Engineer: Which surface does this minibinder cover on its target, outer membrane protein X from Pantoea?

Target sequence: MKKFAYYFVLACIISLYTHTASAHIAISGGVAHGNSKKMPIDSNGINLKYRYENDSYSVSWINSFLYTDTNELKDKFYMKSQYYGICTGAAYRFNDWSSIYGGTGIGYSKFQSRHTVVIKNKFLFADFGPSFILGIQFNPIKNFVIDLSYETNMMRDSNTSTFTAGIGYNF

Starting binder: DDFLDELSEEEKEEFKKDKKEFEKEFDEYFKYPDDYFELIAIIPAFAIVYVSSGSLELALAVFKIFLKEMLNR

This is the structural model for those sequences.
């Protein structure tokens, strides 16, 4: 995994030390599982979310980072893929324990496969495209976050679909 | 389909070497698109710091640090 997550994490840490007392920051981390229609391979990964919520408003700001990969050998083909998604959007708080959110952003996907013996038999793919998230958060107690989301990315040569589940803390 | 179980130790070592070459090719082929996405990732980091702190000065300082670190490698 590249430095992409590093910038997101450092920004979250700085945000925790500099925010105002009337705002709450929720940070969650979780696992991800997804696939692509054109390359029928499953990917696993991580998701990080940052939510900035002001008590005066029911609508809050949410940001999502998604990374998934696979590195497999199947039917004498090496297969490696990586997906990176960054999304931003809005969350609506129904009550003290539930919220829904949606957002948009950019996904970056790369894939390579090659035959183990016939090295000219290979396929390469990389593209950027719009990503969309939709999810829910629960707060069974005030400071605890349960996060569930779905992210899809649309590219000319590939579409991806990824489910995430995570937990976090509302500071 | 696990064909590695039928290989000799020499064949396993050649396979591991070949797999490392495949992974190296992956990293080299996508080096420039990776750099473009890294630039994109700095933008939400800037926005997070700005919105949380209310300070453009702090957010620009963080942005400059991240950009400098990215360009120095």
């Amino acid at each position: 995994m590249k430095k992409f997550a590093y910038y997101f994490v450092l920004a979250c840490i700085i945000s925790l030390y500099t925010h105002t007392a009337s705002a709450h920051i929720a940070i969650s981390g979780g696992v991800a599982h997804g696939n692509s229609k054109k390359m029928p391979i499953d990917s696993n990964g991580i998701n990080l979310k940052y939510r900035y919520e002001n008590d005066s408003y029911s609508v809050s700001w949410i940001n999502s980072f998604l990374y998934t990969d696979t590195n497999e050998l199947k039917d004498k083909f090496y297969m490696k893929s990586q997906y990176y998604g960054i999304c931003t959007g809005a969350a609506y708080r129904f009550n003290d324990w539930s919220s829904i959110y949606g957002g948009t952003g950019i996904g970056y996907s790369k894939f390579q496969s090659r035959h183990t013996v016939v090295i000219k038999n290979k396929f390469l793919f990389a593209d950027f495209g719009p990503s969309f998230i939709l999810g829910i958060q629960f707060n069974p107690i005030k400071n605890f976050v349960i996060d569930l989301s779905y992210e899809t990315n649309m590219m000319r040569d590939s579409n991806t679909s990824t489910f995430t589940a995570g937990i976090g803390y509302n500071f | 389909d696990d064909f590695l179980d039928e290989l000799s130790e020499e064949e396993k070592e050649e396979f591991k070497k070949d797999k490392k070459e495949f992974e190296k090719e992956f990293d080299e082929y996508f080096k420039y698109p990776d750099d473009y996405f890294e630039l994109i990732a700095i933008i939400p980091a800037f926005a997070i710091v700005y919105v949380s702190s209310g300070s453009l000065e702090l957010a620009l300082a963080v942005f400059k640090i991240f950009l400098k670190e990215m360009l120095n490698r």

Analyst: It covers the target's N-terminal helix and neighbouring strands, mainly with its own second helix. The surface runs from a hydrophobic patch around target F8, W61 and I86 to a basic area around K110 and R114. All structures and binding effects here are computed rather than measured.

Engineer: The starting binder is our working design. What does E38L+I48H do to binding?

Analyst: Predicted binding becomes far weaker, so neither swap stays. Binder E38 hydrogen-bonds to target Y7, and binder I48 sits among target F8, A11, Y50 and W61. The variant cannot be placed reliably. Losing that bond or putting polar histidine in a greasy pocket could be responsible.

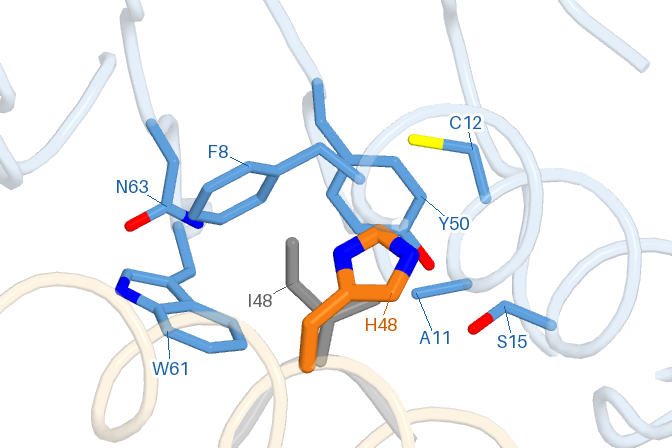
I48H near target F8, Y50 and W61, with the old side chain gray, the new one orange and target residues blue. Dashes in these pictures mark polar contacts in a single prediction; only those that persist from model to model count as bonds in the text.

Engineer: Would K19I+V51L bind more weakly than the working design, or more strongly?

Analyst: Far more weakly, by prediction, and the pair is dropped. Binder K19 lies against target Y78, and binder V51 against target Y52 and W61. Leucine may crowd those rings, but with no dependable complex the cause stays open.

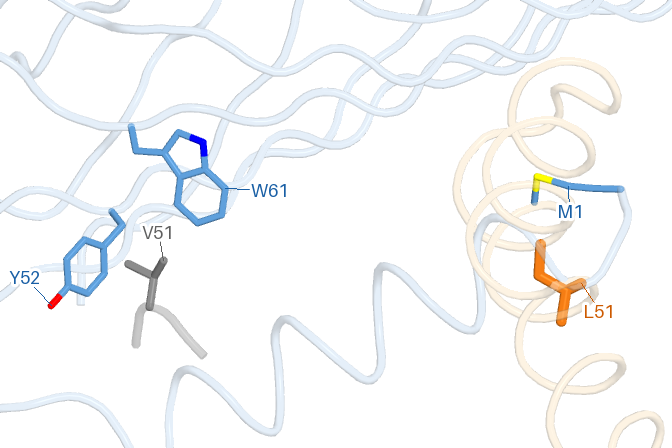
V51L laid onto the earlier design's pose, beside target Y52 and W61.

Engineer: True or false: F37V+V51L makes it a weaker binder.

Analyst: True, it is predicted to be much weaker and is discarded. Binder F37 nestles among target F4, Y84, I86, Y108 and F128, a space valine probably underfills. However, the variant has no clear placement, and V51L is again present.

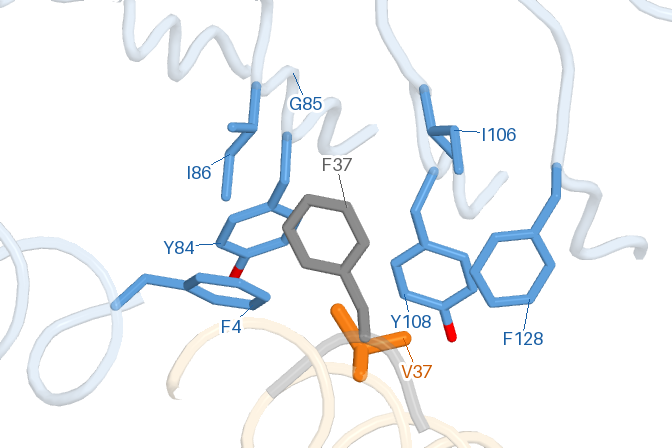
F37V among target F4, Y84, I86 and Y108.

Engineer: Does F37Y+I48M favour or disfavour binding?

Analyst: It favours binding in the predictions, and both swaps enter the working design. Binder Y37 keeps the ring's contacts and adds hydrogen bonds to the backbone of target Y84, I86 and I106. Binder M48 keeps isoleucine's neighbours, reaches target C12 and N63, and makes a backbone hydrogen bond with target S15. Nearby, binder S52 trades its bond to target T18 for one to Y50. The added hydroxyl and the longer, flexible chain could each contribute.

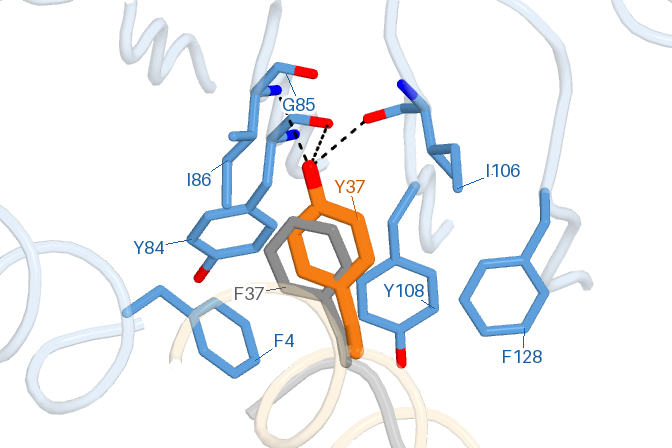
F37Y among target Y84, I86, I106 and Y108.

Engineer: What consequence does P33I+M48Y have?

Analyst: Computed binding falls sharply, so the working design stands. Binder P33 rests on target Y108 and F128, while binder M48 fills the pocket by target F8 and W61. No convincing arrangement emerges. Tyrosine may be too bulky there, or replacing proline may reshape the helix.

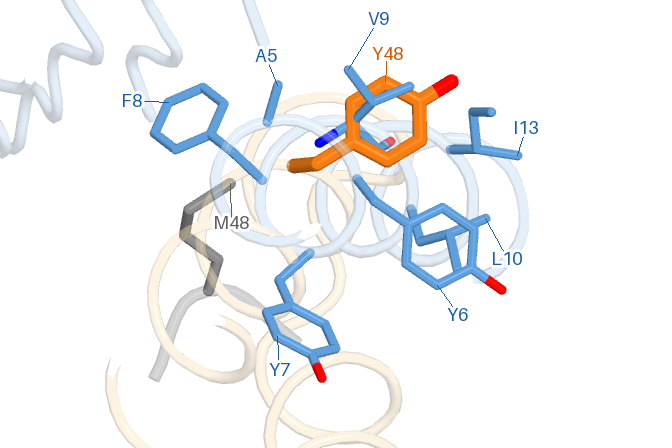
M48Y laid onto the earlier design's pose, near target Y7, F8 and L10.

Engineer: Would Y37R+L58P be weaker or stronger?

Analyst: Much weaker is the prediction, and it is set aside. The variant's position is uncertain, but arginine would bring charge into the aromatic pocket that binder Y37 fills. Proline could also disrupt the binder's third helix, where L58 touches target T18.

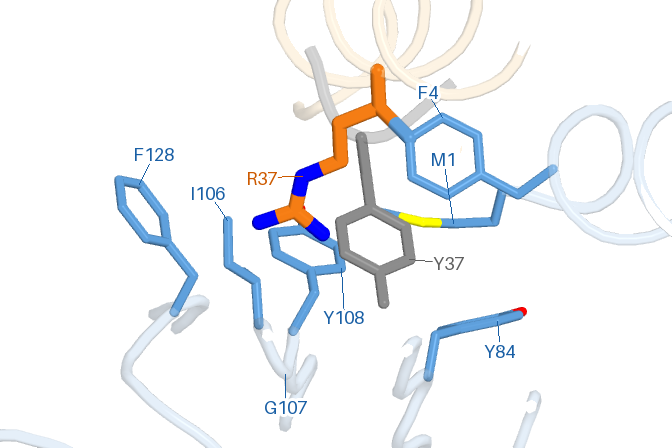
Y37R near target F4, Y84, Y108 and F128.

Engineer: True or false: F66V+E69D weakens binding.

Analyst: True, modelled binding is weaker, so neither is kept. In the third helix, binder F66 covers target Y7 and L10, whereas valine reaches only Y7. Binder E69 only grazes the target, while D69 forms a salt bridge with target K3 and a hydrogen bond to Y7. Yet binder E38 loses its bond to that tyrosine, and binder I42 and A45 lose their packing against it. These losses seem to outweigh the new contacts.

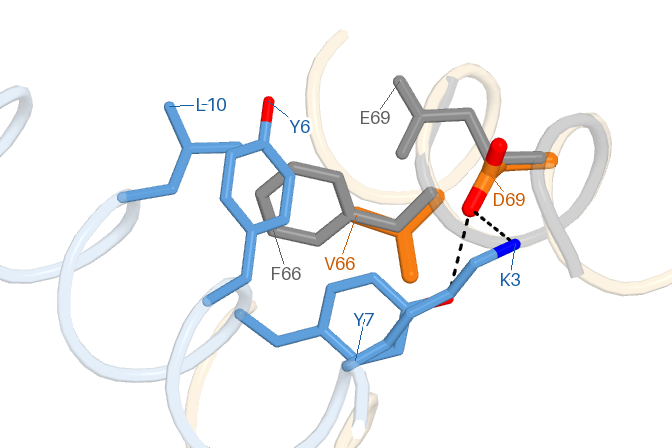
F66V+E69D beside target K3, Y7 and L10.

Engineer: Comment on whether F22H+F30M+V62I favours binding.

Analyst: It strongly disfavours predicted binding and is dropped. Binder F22 and F30 lie on the strands, near target R114 and K110 respectively, and binder V62 meets target I14. Losing both phenyl rings may loosen the packing, but there is no trustworthy structure and no swap can be singled out.

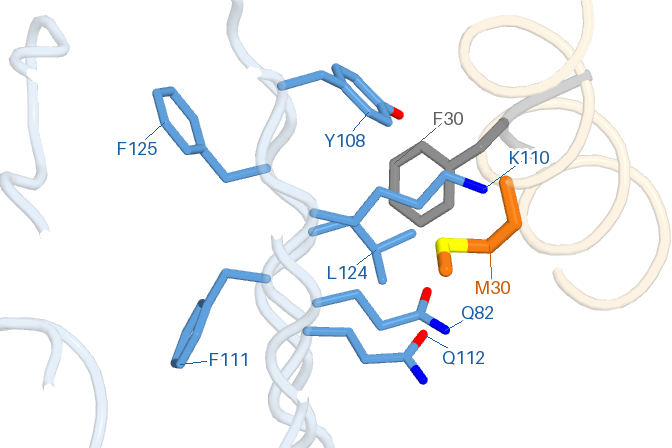
F30M near target K110, L124 and F125.

Engineer: What happens to binding with D1V+K19I+E38D?

Analyst: It is expected to become far weaker, and nothing carries forward. Binder D1 has no stable partner, K19 touches target Y78, and binder E38 bonds to target Y7. Shorter aspartate may miss that bond, though the new contacts are unresolved and K19I also appears in an earlier losing step.

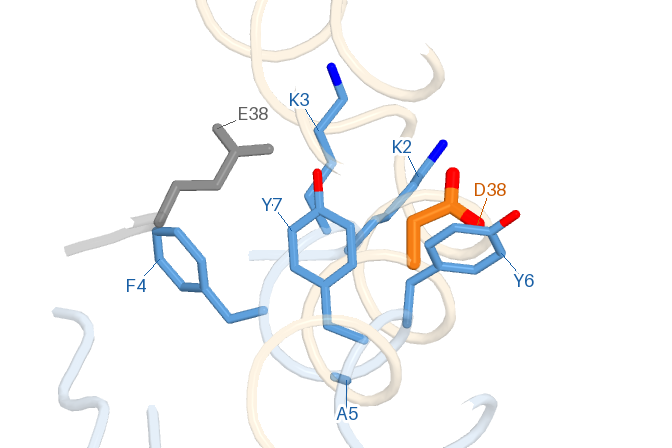
E38D laid onto the earlier design's pose, near target K3, F4 and Y7.

Engineer: Would F22T+F26D bind more weakly or more strongly?

Analyst: Far more weakly, the predictions say, so the working design holds. Binder F22 and F26 together cover target strand residues including Y78, K80 and Q112. No reliable fit appears, plausibly because small polar side chains cannot replace that broad cover.

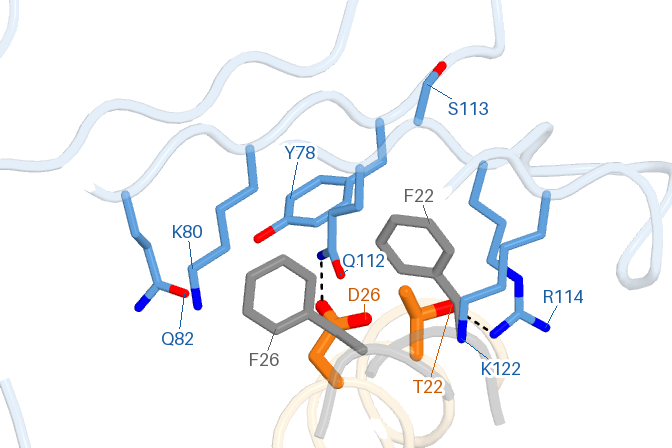
F22T+F26D near target Y78, K80, Q112 and R114.

Engineer: True or false: K19E+F22M gives a weaker binder.

Analyst: False, it is predicted to be stronger and becomes the working design. Both positions leave target Y78. Binder E19 forms a salt bridge with target R114, while binder D18 loses its own, and binder M22 lies against target R114 and I119. Binder F3 and F15 reach the target loop at V117 and I119, and binder E25 pairs with target K122. An acid beside a flexible hydrophobic chain seems to suit this area, though their effects cannot be separated.

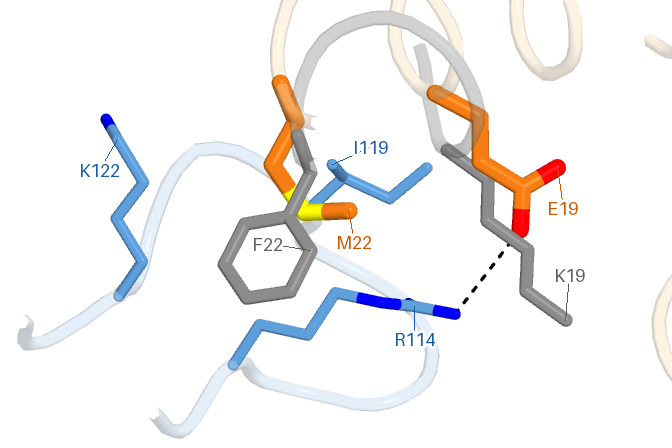
K19E+F22M near target R114, I119 and K122, with the old binder laid onto the new pose.

Engineer: Does M22D+P33I+V49L favour binding or disfavour it?

Analyst: It heavily disfavours computed binding and is not kept. Aspartate probably gives up binder M22's packing against target I119, and leucine may crowd target A11 and I14 where binder V49 fits. P33I also recurs. Without a credible complex, all three remain suspects.

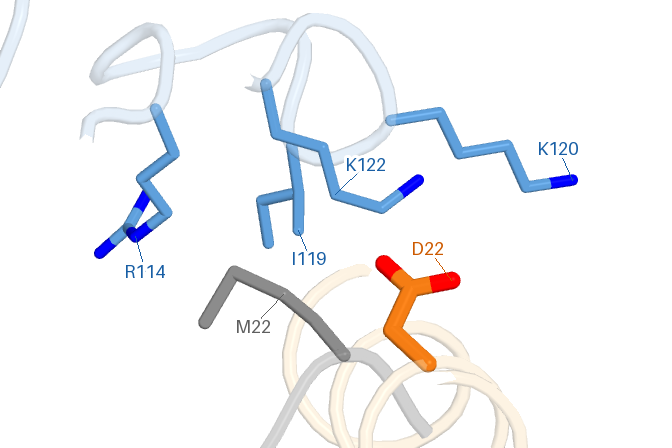
M22D laid onto the earlier design's pose, near target R114 and I119.

Engineer: What is the consequence of D18E+F30Y+P44Q?

Analyst: Predicted binding becomes stronger, and all three join the working design. Binder P44 only brushes target I86, whereas Q44 fits against target F8, N63 and I86, hydrogen-bonding to N63 and the backbone of C87. Binder Y30 retains most of phenylalanine's packing and bonds to the backbone of target F111. Binder E18 touches target I119 less than D18 does. The new hydrogen bonds are a plausible explanation, but no swap is isolated.

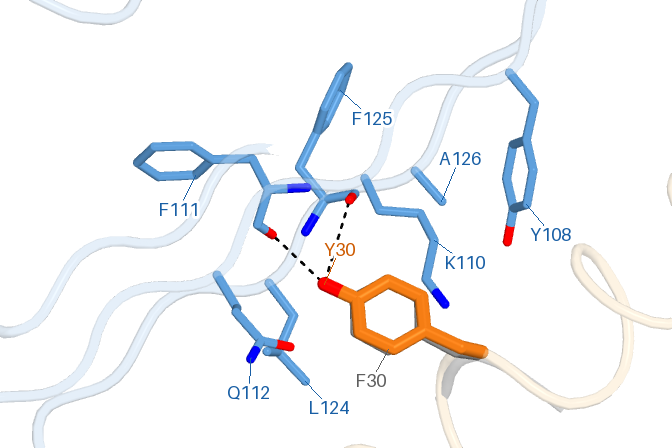
F30Y beside target K110, F111, L124 and A126.

Engineer: Would F66M+R73Q be weaker or stronger?

Analyst: Probably neither; predicted binding is roughly equal, and the working design stays. Binder M66 covers target Y7 and L10 as phenylalanine does, suggesting reach matters more than a ring. At the binder's tail, Q73 replaces a like-charge encounter with target K3 by a hydrogen bond, without evident net benefit.

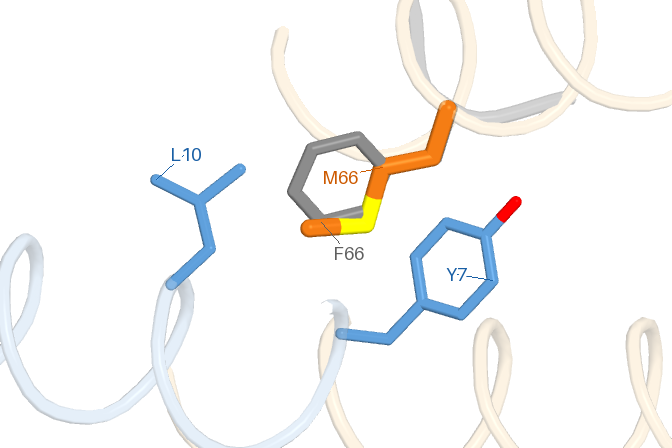
F66M against target Y7 and L10.

Engineer: True or false: Q44Y+S52T+R73W weakens the binder.

Analyst: True, modelled binding is weaker, and the swaps are dropped. Binder Y44 touches target I86 and T88 but lacks glutamine's hydrogen bonds. Binder T52 packs more widely than serine and keeps the bond to target S15, yet loses that to Y50. Binder W73 leaves target K3 and finds no steady partner, while binder E38 loses its bond to target Y7. The extra packing apparently cannot repay the lost bonds.

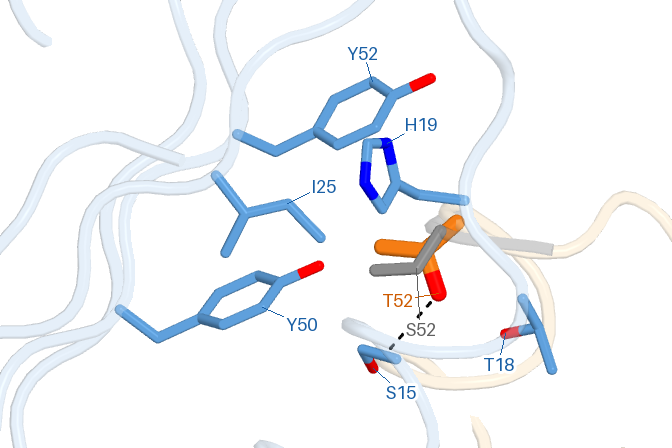
S52T among target S15, H19, Y50 and Y52.

Engineer: Which design comes out best overall?

Analyst: The one carrying D18E+K19E+F22M+F30Y+F37Y+P44Q+I48M. It is predicted to bind far better than the start, with a confidently modelled interface.

Final binder: DDFLDELSEEEKEEFKKEEKEMEKEFDEYYKYPDDYYELIAIIQAFAMVYVSSGSLELALAVFKIFLKEMLNR

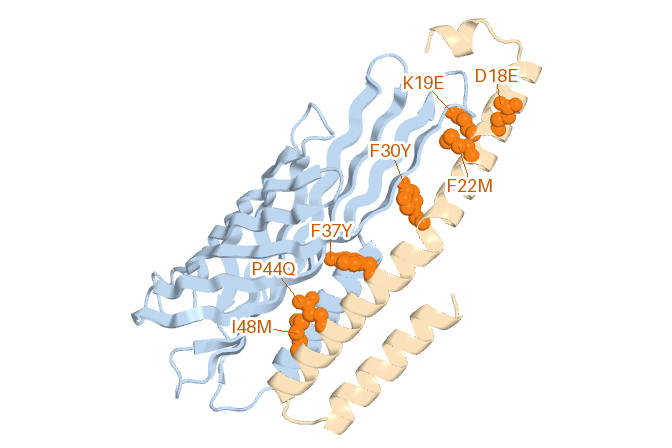
The final complex, with the target pale blue, the binder pale orange and side chains that differ from the start as orange spheres.

Engineer: So what does this target want from a binder?

Analyst: The predictions favour a long helix combining hydrophobic packing with well-placed hydrogen bonds. On the binder, that means tyrosines at 30 and 37 and glutamine at 44 to reach the target's backbone, flexible methionine at 48, and E38 and S52 to bond with target side chains. Toward the basic area, they favour an acid at binder position 19 and hydrophobic cover at 22 and 26. Position 66 seems to need enough length to span target Y7 and L10.

Designs fare worse with small polar residues at binder positions 22 and 26, valine or arginine at 37, histidine or tyrosine at 48, or the tested replacements of P33, E38 and V51. Because every step combines swaps, these preferences are inferences rather than separate effects.